Mutational analysis of a minibinder against a DUF6894 protein

The target was a DUF6894 domain-containing protein from Methylobacteriaceae, with the sequence: MPRYFFDTHDGEFHRDDEGSEQADFEAARKEAMIFLPEVARWEIPKDGDHRSFSVFVRDESGAIVYTGTLTYSGLRLTSAG

The starting design was an 82-residue minibinder: QEIFEIDGYGELRLVGEDAEYDKDTHTLNATFDFKFFPDNDGDYYYFTVTLTFHDEKASESDFEFLKEIIIEVMADVVKKKV

Folding the sequences together gives this model.
């Protein structure tokens, strides 16, 4: 199975040196769509923040073949508004 | 509006959803807006989550797939805010 690498940026760049085997490009693309929300699940609990998380999918040649970004904004409000 | 009771934590409401595909940039943008009421009244948290993918062709199934994931994620996120 082809191997794809999922580099990320969450304020710092993190290179994926291990990678994961995926059936094809479509499988890697779907994994990226799952991965971004999963990163947000662990990072978003911080109050009142604007956060941005990116994933860069690389193939075995080193080429970026798919990219995604998640942007989160959170704000506490009162019902009196 | 879609409303989700998060047992022991409050009420999560999906109050907006939007999908836009820009053919010039091959970009899918999916935006989801939530309100979370920890006491089911009064104060609430407002969350906006936008996912952007550079994608040759987006489909309706991609948007629905993202929506399912984001709802599940936000249900967990609000448990950590309370």
């Amino acid at each position: 199975m082809p191997r794809y690498f999922f580099d990320t940026h969450d304020g710092e760049f993190h290179r994926d040196d291990e990678g994961s085997e995926q059936a094809d490009f479509e499988a890697a693309r779907k994994e990226a769509m799952i991965f971004l929300p999963e990163v947000a699940r662990w990072e978003i609990p911080k109050d009142g923040d604007h956060r941005s998380f990116s994933v860069f999918v690389r193939d075995e040649s080193g080429a970026i073949v798919y990219t995604g970004t998640l942007t989160y904004s959170g704000l506490r409000l009162t019902s009196a508004g | 509006q879609e409303i989700f009771e998060i047992d022991g934590y409050g009420e999560l409401r999906l109050v907006g959803e939007d999908a836009e595909y820009d053919k010039d940039t091959h970009t899918l943008n999916a935006t989801f807006d939530f309100k979370f009421f920890p006491d089911n009244d009064g104060d609430y948290y407002y969350f906006t989550v936008t996912l952007t993918f550079h994608d040759e062709k987006a489909s309706e199934s991609d948007f629905e797939f993202l929506k399912e994931i984001i709802i599940e994620v936000m249900a967990d996120v609000v448990k950590k805010k309370v």

All structures and effects described here were computed, by comparing predicted interfaces, and none was measured.

The first round combined G42P, in a binder loop, with I69L, in the binder's helix. G42 had made a backbone hydrogen bond with target S79, and I69 had rested against target I34 and P37. Due to these mutations, the predicted interaction was reinforced, and the variant became the working design. L69 kept the same partners and P42 only grazed S79, but binder D41 and D43 gained contacts with target R76. Proline may have stiffened the loop favorably, although neither mutation was tested alone.

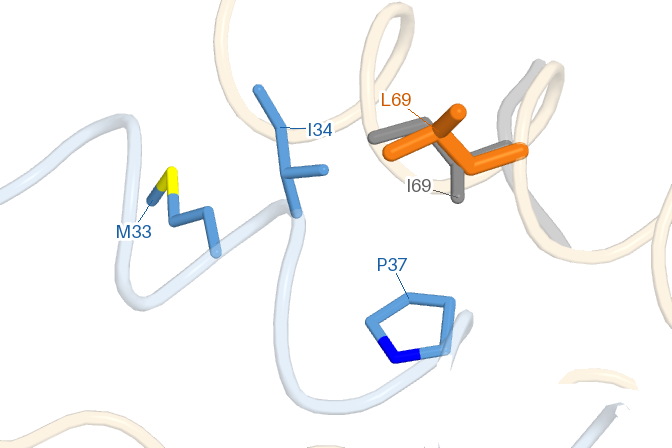
I69L beside target M33, I34 and P37, with the old side chain gray, the new one orange and target residues blue. Here and below, any dashes link polar atoms that lie close in one sampled model; some don't hold up in repeat predictions, and the text doesn't count them.

Round two introduced F53M, in the binder strand that paired with the target's, and V73Y, in the helix. F53 had lain against target M33, L36, Y66 and G68, and V73 against P37 and R41. Incorporating the pair was predicted to reduce affinity sharply, and it was discarded. M53 retained only M33 and Y66, while Y73 added target A40. Binder L69 and I70 both lost P37, suggesting that the bulky tyrosine displaced the helix.

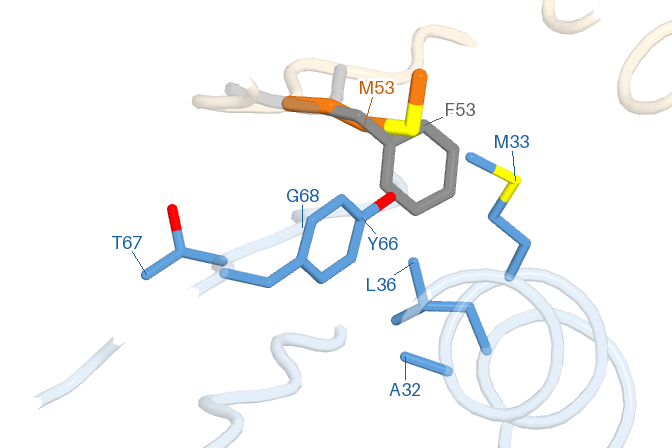
F53M with target M33, L36, Y66 and G68.

Round three tested D43N in the loop and D76S in the helix, where the aspartates had formed salt bridges with target R76 and R41, respectively. Adding these mutations made modelled binding essentially no different, and they were not kept. N43 hydrogen-bonded to target T78 and S76 to R41, perhaps compensating for the lost charge pairs.

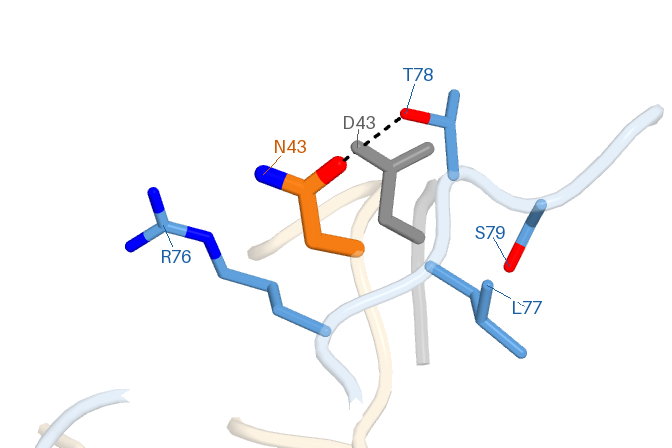
D43N with target R76, L77, T78 and S79.

In round four, F53L replaced the ring lying between target M33, L36, Y66 and G68, and F65K replaced a helix residue touching target I34. The predicted interaction was largely undisturbed, and the working design stood. L53 touched only M33 and K65 had no stable partner, but binder L51 reached L36. Neighboring residues could apparently make up for a smaller hydrophobic side chain at position 53.

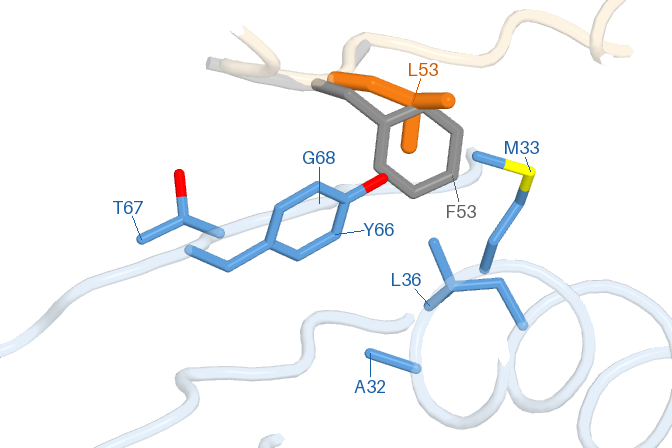
F53L with target M33, L36, Y66 and G68.

Round five made F65D and I70A in the helix, at positions that had contacted target I34 and P37, respectively. Incorporating them reduced predicted affinity, and both were dropped. Neither new side chain engaged the target. Because losing the F65 contact had been tolerated in round four, the likelier causes were the shortened residue 70 or the new negative charge.

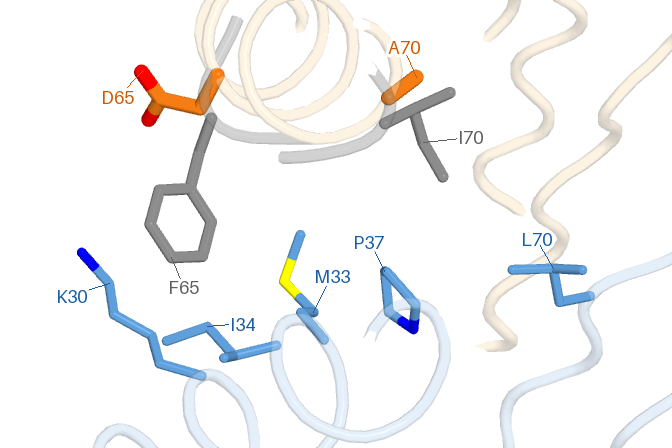
F65D and I70A with target K30, M33, I34, P37 and L70.

Round six paired K57N, at a loop position without a lasting target contact, with I70M, at the helix position facing target P37. With these added, binding was expected to be tighter, and both entered the working design. N57 remained unengaged, M70 kept P37, and binder K80 gained a hydrogen bond to the backbone of target W42. The flexible methionine may have let the helix settle better, though its contribution was not isolated.

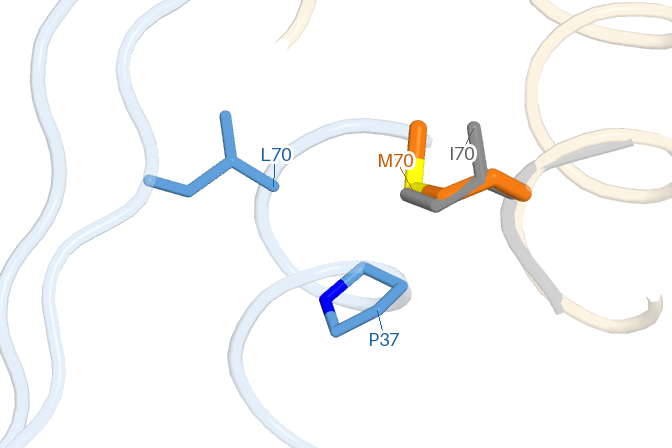
I70M with target P37 and L70.

Round seven brought Y44Q in the strand and M70T in the helix. Y44 had leaned on target L77, T78 and S79, and M70 on P37. Due to these changes, the modelled interaction was undermined, and they were rejected. Q44 preserved the backbone pairing but touched only L77, and T70 no longer held P37. As with alanine, a short residue at position 70 seemed unable to span the gap.

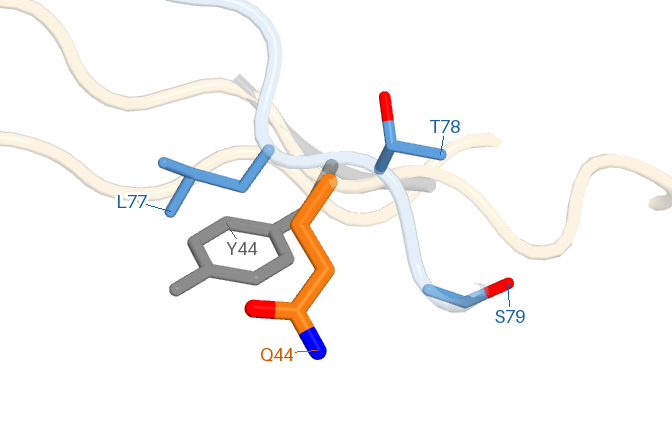
Y44Q with target L77, T78 and S79.

Round eight placed M70E and E72R in the helix, where M70 had met target P37 and E72 had only brushed target R41. Incorporating them greatly reduced computed affinity, and neither was retained. E70 scarcely reached target P37 and L70, and R72 found no partner. A carboxylate in this nonpolar site was probably costly, and arginine near R41 may have added repulsion.

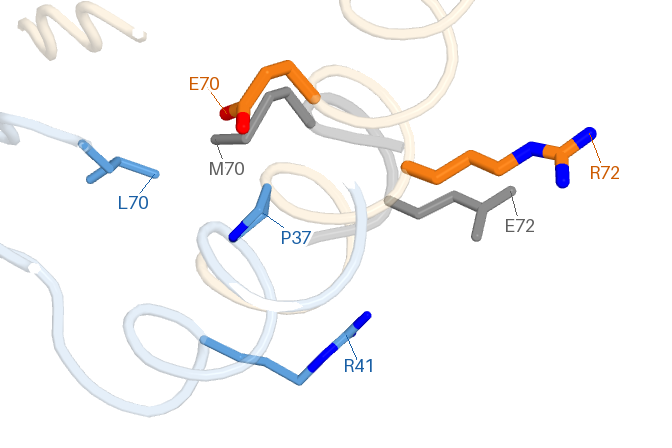
M70E and E72R with target P37, R41 and L70.

Round nine altered the helix with D62N and V73L. D62 had formed salt bridges with target R29 and K30, while V73 had nestled among target P37, A40 and R41. Adding the pair made predicted binding weaker, so it was set aside. N62 kept a contact with target M33 but lost the salt bridges, and L73 lost P37. Either the missing charge or the larger side chain could have been responsible.

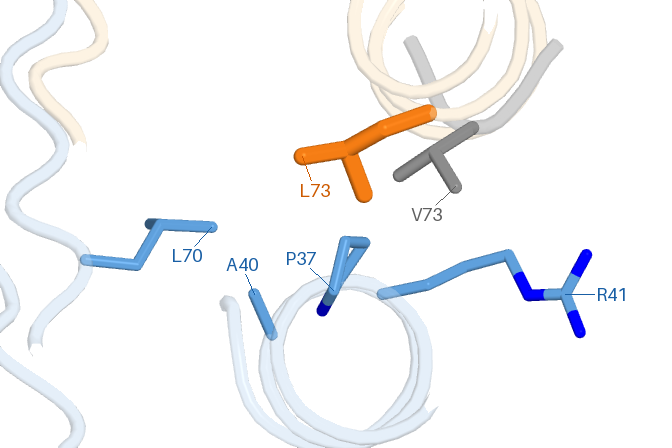
V73L with target P37, A40, R41 and L70.

Round ten combined F53D and K80D. F53 had covered the target patch around M33 and L36, and K80, near the helix end, had hydrogen-bonded to the backbone of target R41, W42 and I44. The predicted interaction was severely undermined, and the working design stayed as it was. D53 gained a salt bridge with target R29 but left M33 and L36, while D80 merely touched target P45. The new charge pair presumably could not repay the lost packing and hydrogen bonds.

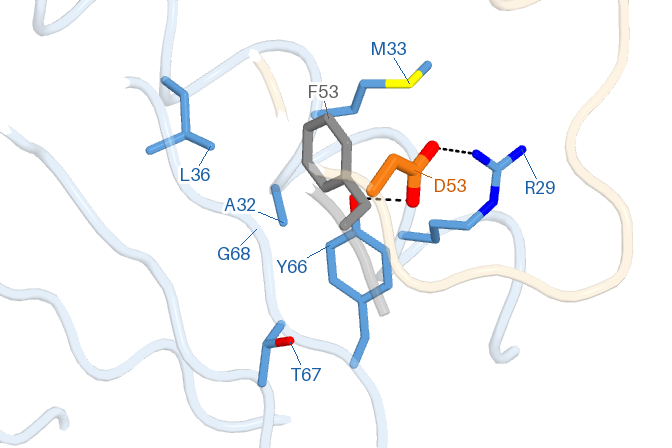
F53D with target R29, M33, L36 and Y66.

Round eleven tried D43A and F53R. D43 had engaged target R76, L77 and T78, and F53 the patch around M33. Incorporating these mutations was expected to reduce affinity substantially, and they were discarded. A43 lost the R76 salt bridge, and R53 lost target L36 and G68 while approaching the positively charged target R29. Since that bridge had been dispensable in round three, the arginine was the likelier cause.

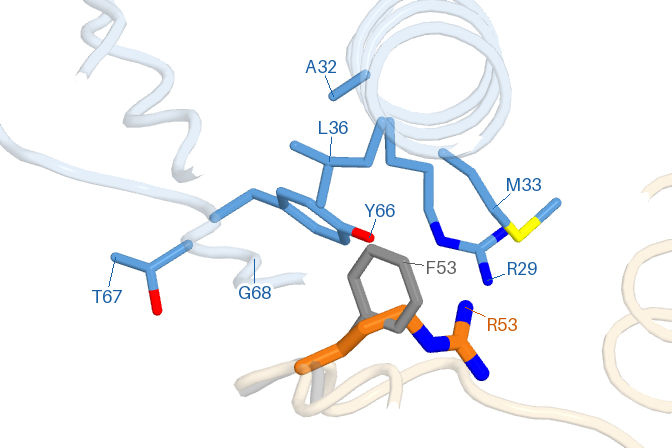
F53R with target R29, M33, L36 and Y66.

In round twelve, D43L replaced the same loop partner of target R76, and V49F enlarged a strand residue touching target L70. Adding them weakened modelled binding, and neither was kept. L43 maintained its packing without the polar bonds. F49 gained target I44 and Y72, yet binder F47, V73 and K80 each lost contacts, suggesting that the ring crowded the interface.

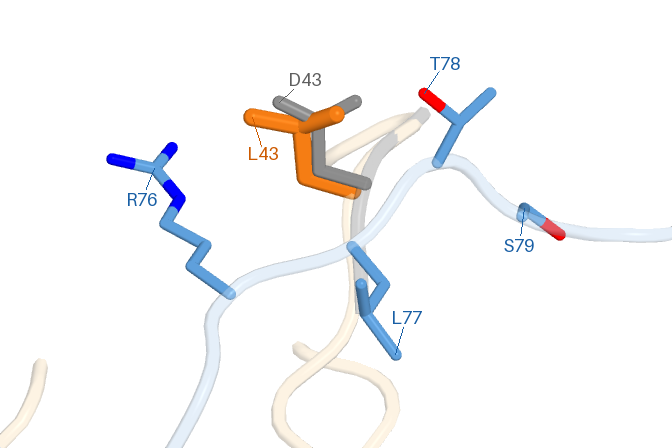
D43L with target R76, L77, T78 and S79.

Round thirteen repeated F53M, at the patch around target M33, alongside V73E, facing target P37, A40 and R41. Due to this pair, the computed interaction was undermined, and it too was rejected. M53 held only target L36 and Y66. E73 formed a salt bridge with R41 but lay near target E38, whose repulsion may have offset the gain. F53M was never tested without a change at position 73, so its own cost remained uncertain.

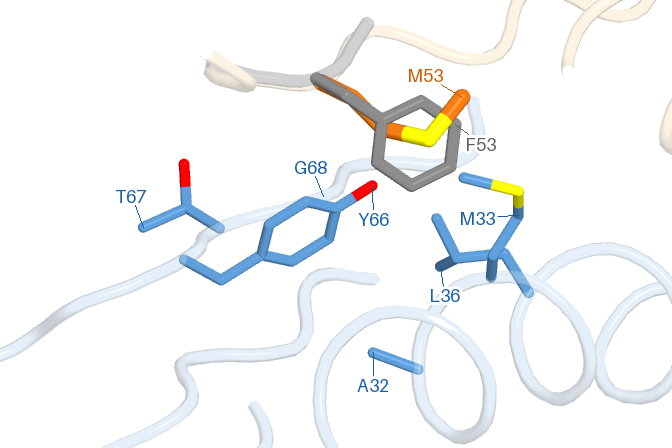
F53M with target A32, M33, L36, Y66, T67 and G68.

Round fourteen introduced F47Y in the strand and E72K in the helix. F47 had lain over target Y72 and G74, and E72 had skimmed R41. Incorporating them did not appreciably alter predicted affinity, and they were not adopted. Y47 added a hydrogen bond to the backbone of target K46, while K72 stayed peripheral. Binder K81 lost its hydrogen bonds to target P45, K46 and Y72, so gains and losses plausibly cancelled.

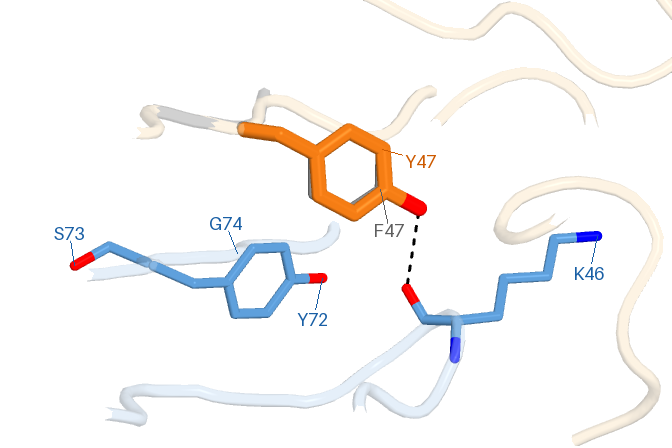
F47Y with target K46, Y72, S73 and G74.

Round fifteen made the loop mutations D41W and N57V. D41 had formed a salt bridge with target R76, whereas N57 had lacked a consistent partner. Adding them left expected binding about the same, and the working design was unchanged. W41 lay against R76 and V57 against target R29, apparently an even exchange of charge pairing for packing.

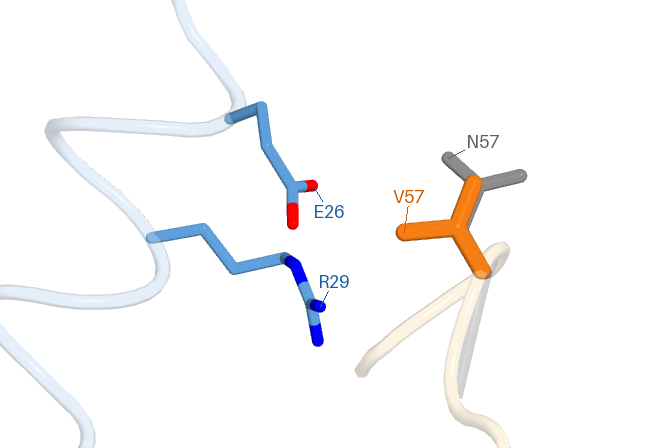
N57V with target E26 and R29.

Round sixteen tested L28F and N29T in another binder strand, where neither residue had been in regular contact with the target. Due to these mutations, the predicted interaction was reinforced, and both were kept. F28 made only glancing contact with target M33 and T29 remained unengaged, so the contacts did not explain the gain.

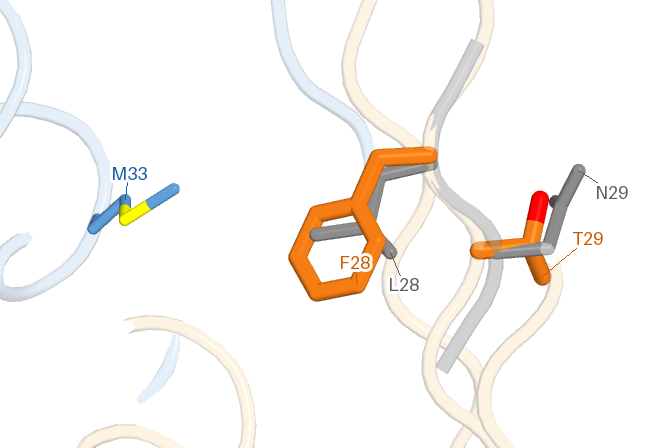
L28F and N29T with target M33.

The best design carried L28F, N29T, G42P, K57N, I69L and I70M. Its interface was modelled with confidence, and it was predicted to bind far better than the starting design. Its sequence was: QEIFEIDGYGELRLVGEDAEYDKDTHTFTATFDFKFFPDNDPDYYYFTVTLTFHDENASESDFEFLKELMIEVMADVVKKKV

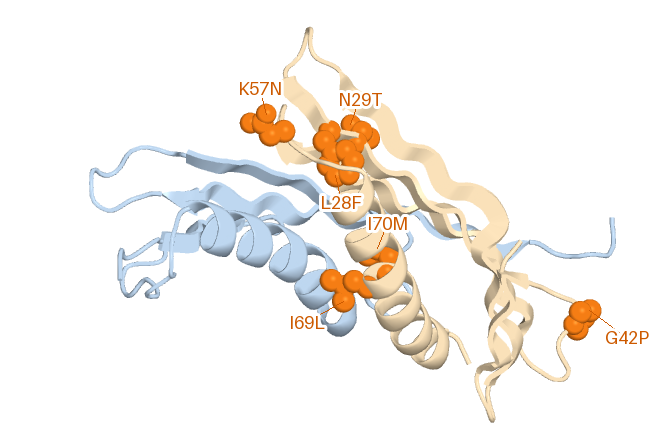
The final complex, with the target pale blue, the binder pale orange and side chains that differ from the start as orange spheres.

Overall, the predictions favored a binder strand, residues 44 to 54, paired through its backbone with target T67 to L77, beside a helix covering target M33, I34 and P37. They favored hydrophobic binder residues of suitable size: phenylalanine at 53, with leucine tolerated, methionine or isoleucine at 70, and compact valines at 49 and 73. Around this core, they supported keeping binder D62 opposite target R29 and K30, and binder K80 as a donor to the target backbone, whereas the binder's acidic groups at 41, 43 and 76 appeared replaceable. Although mutations were always tested in pairs, the predictions argued against charge at binder positions 53, 70 and 73, short side chains at 70, and added bulk at 49 or 73.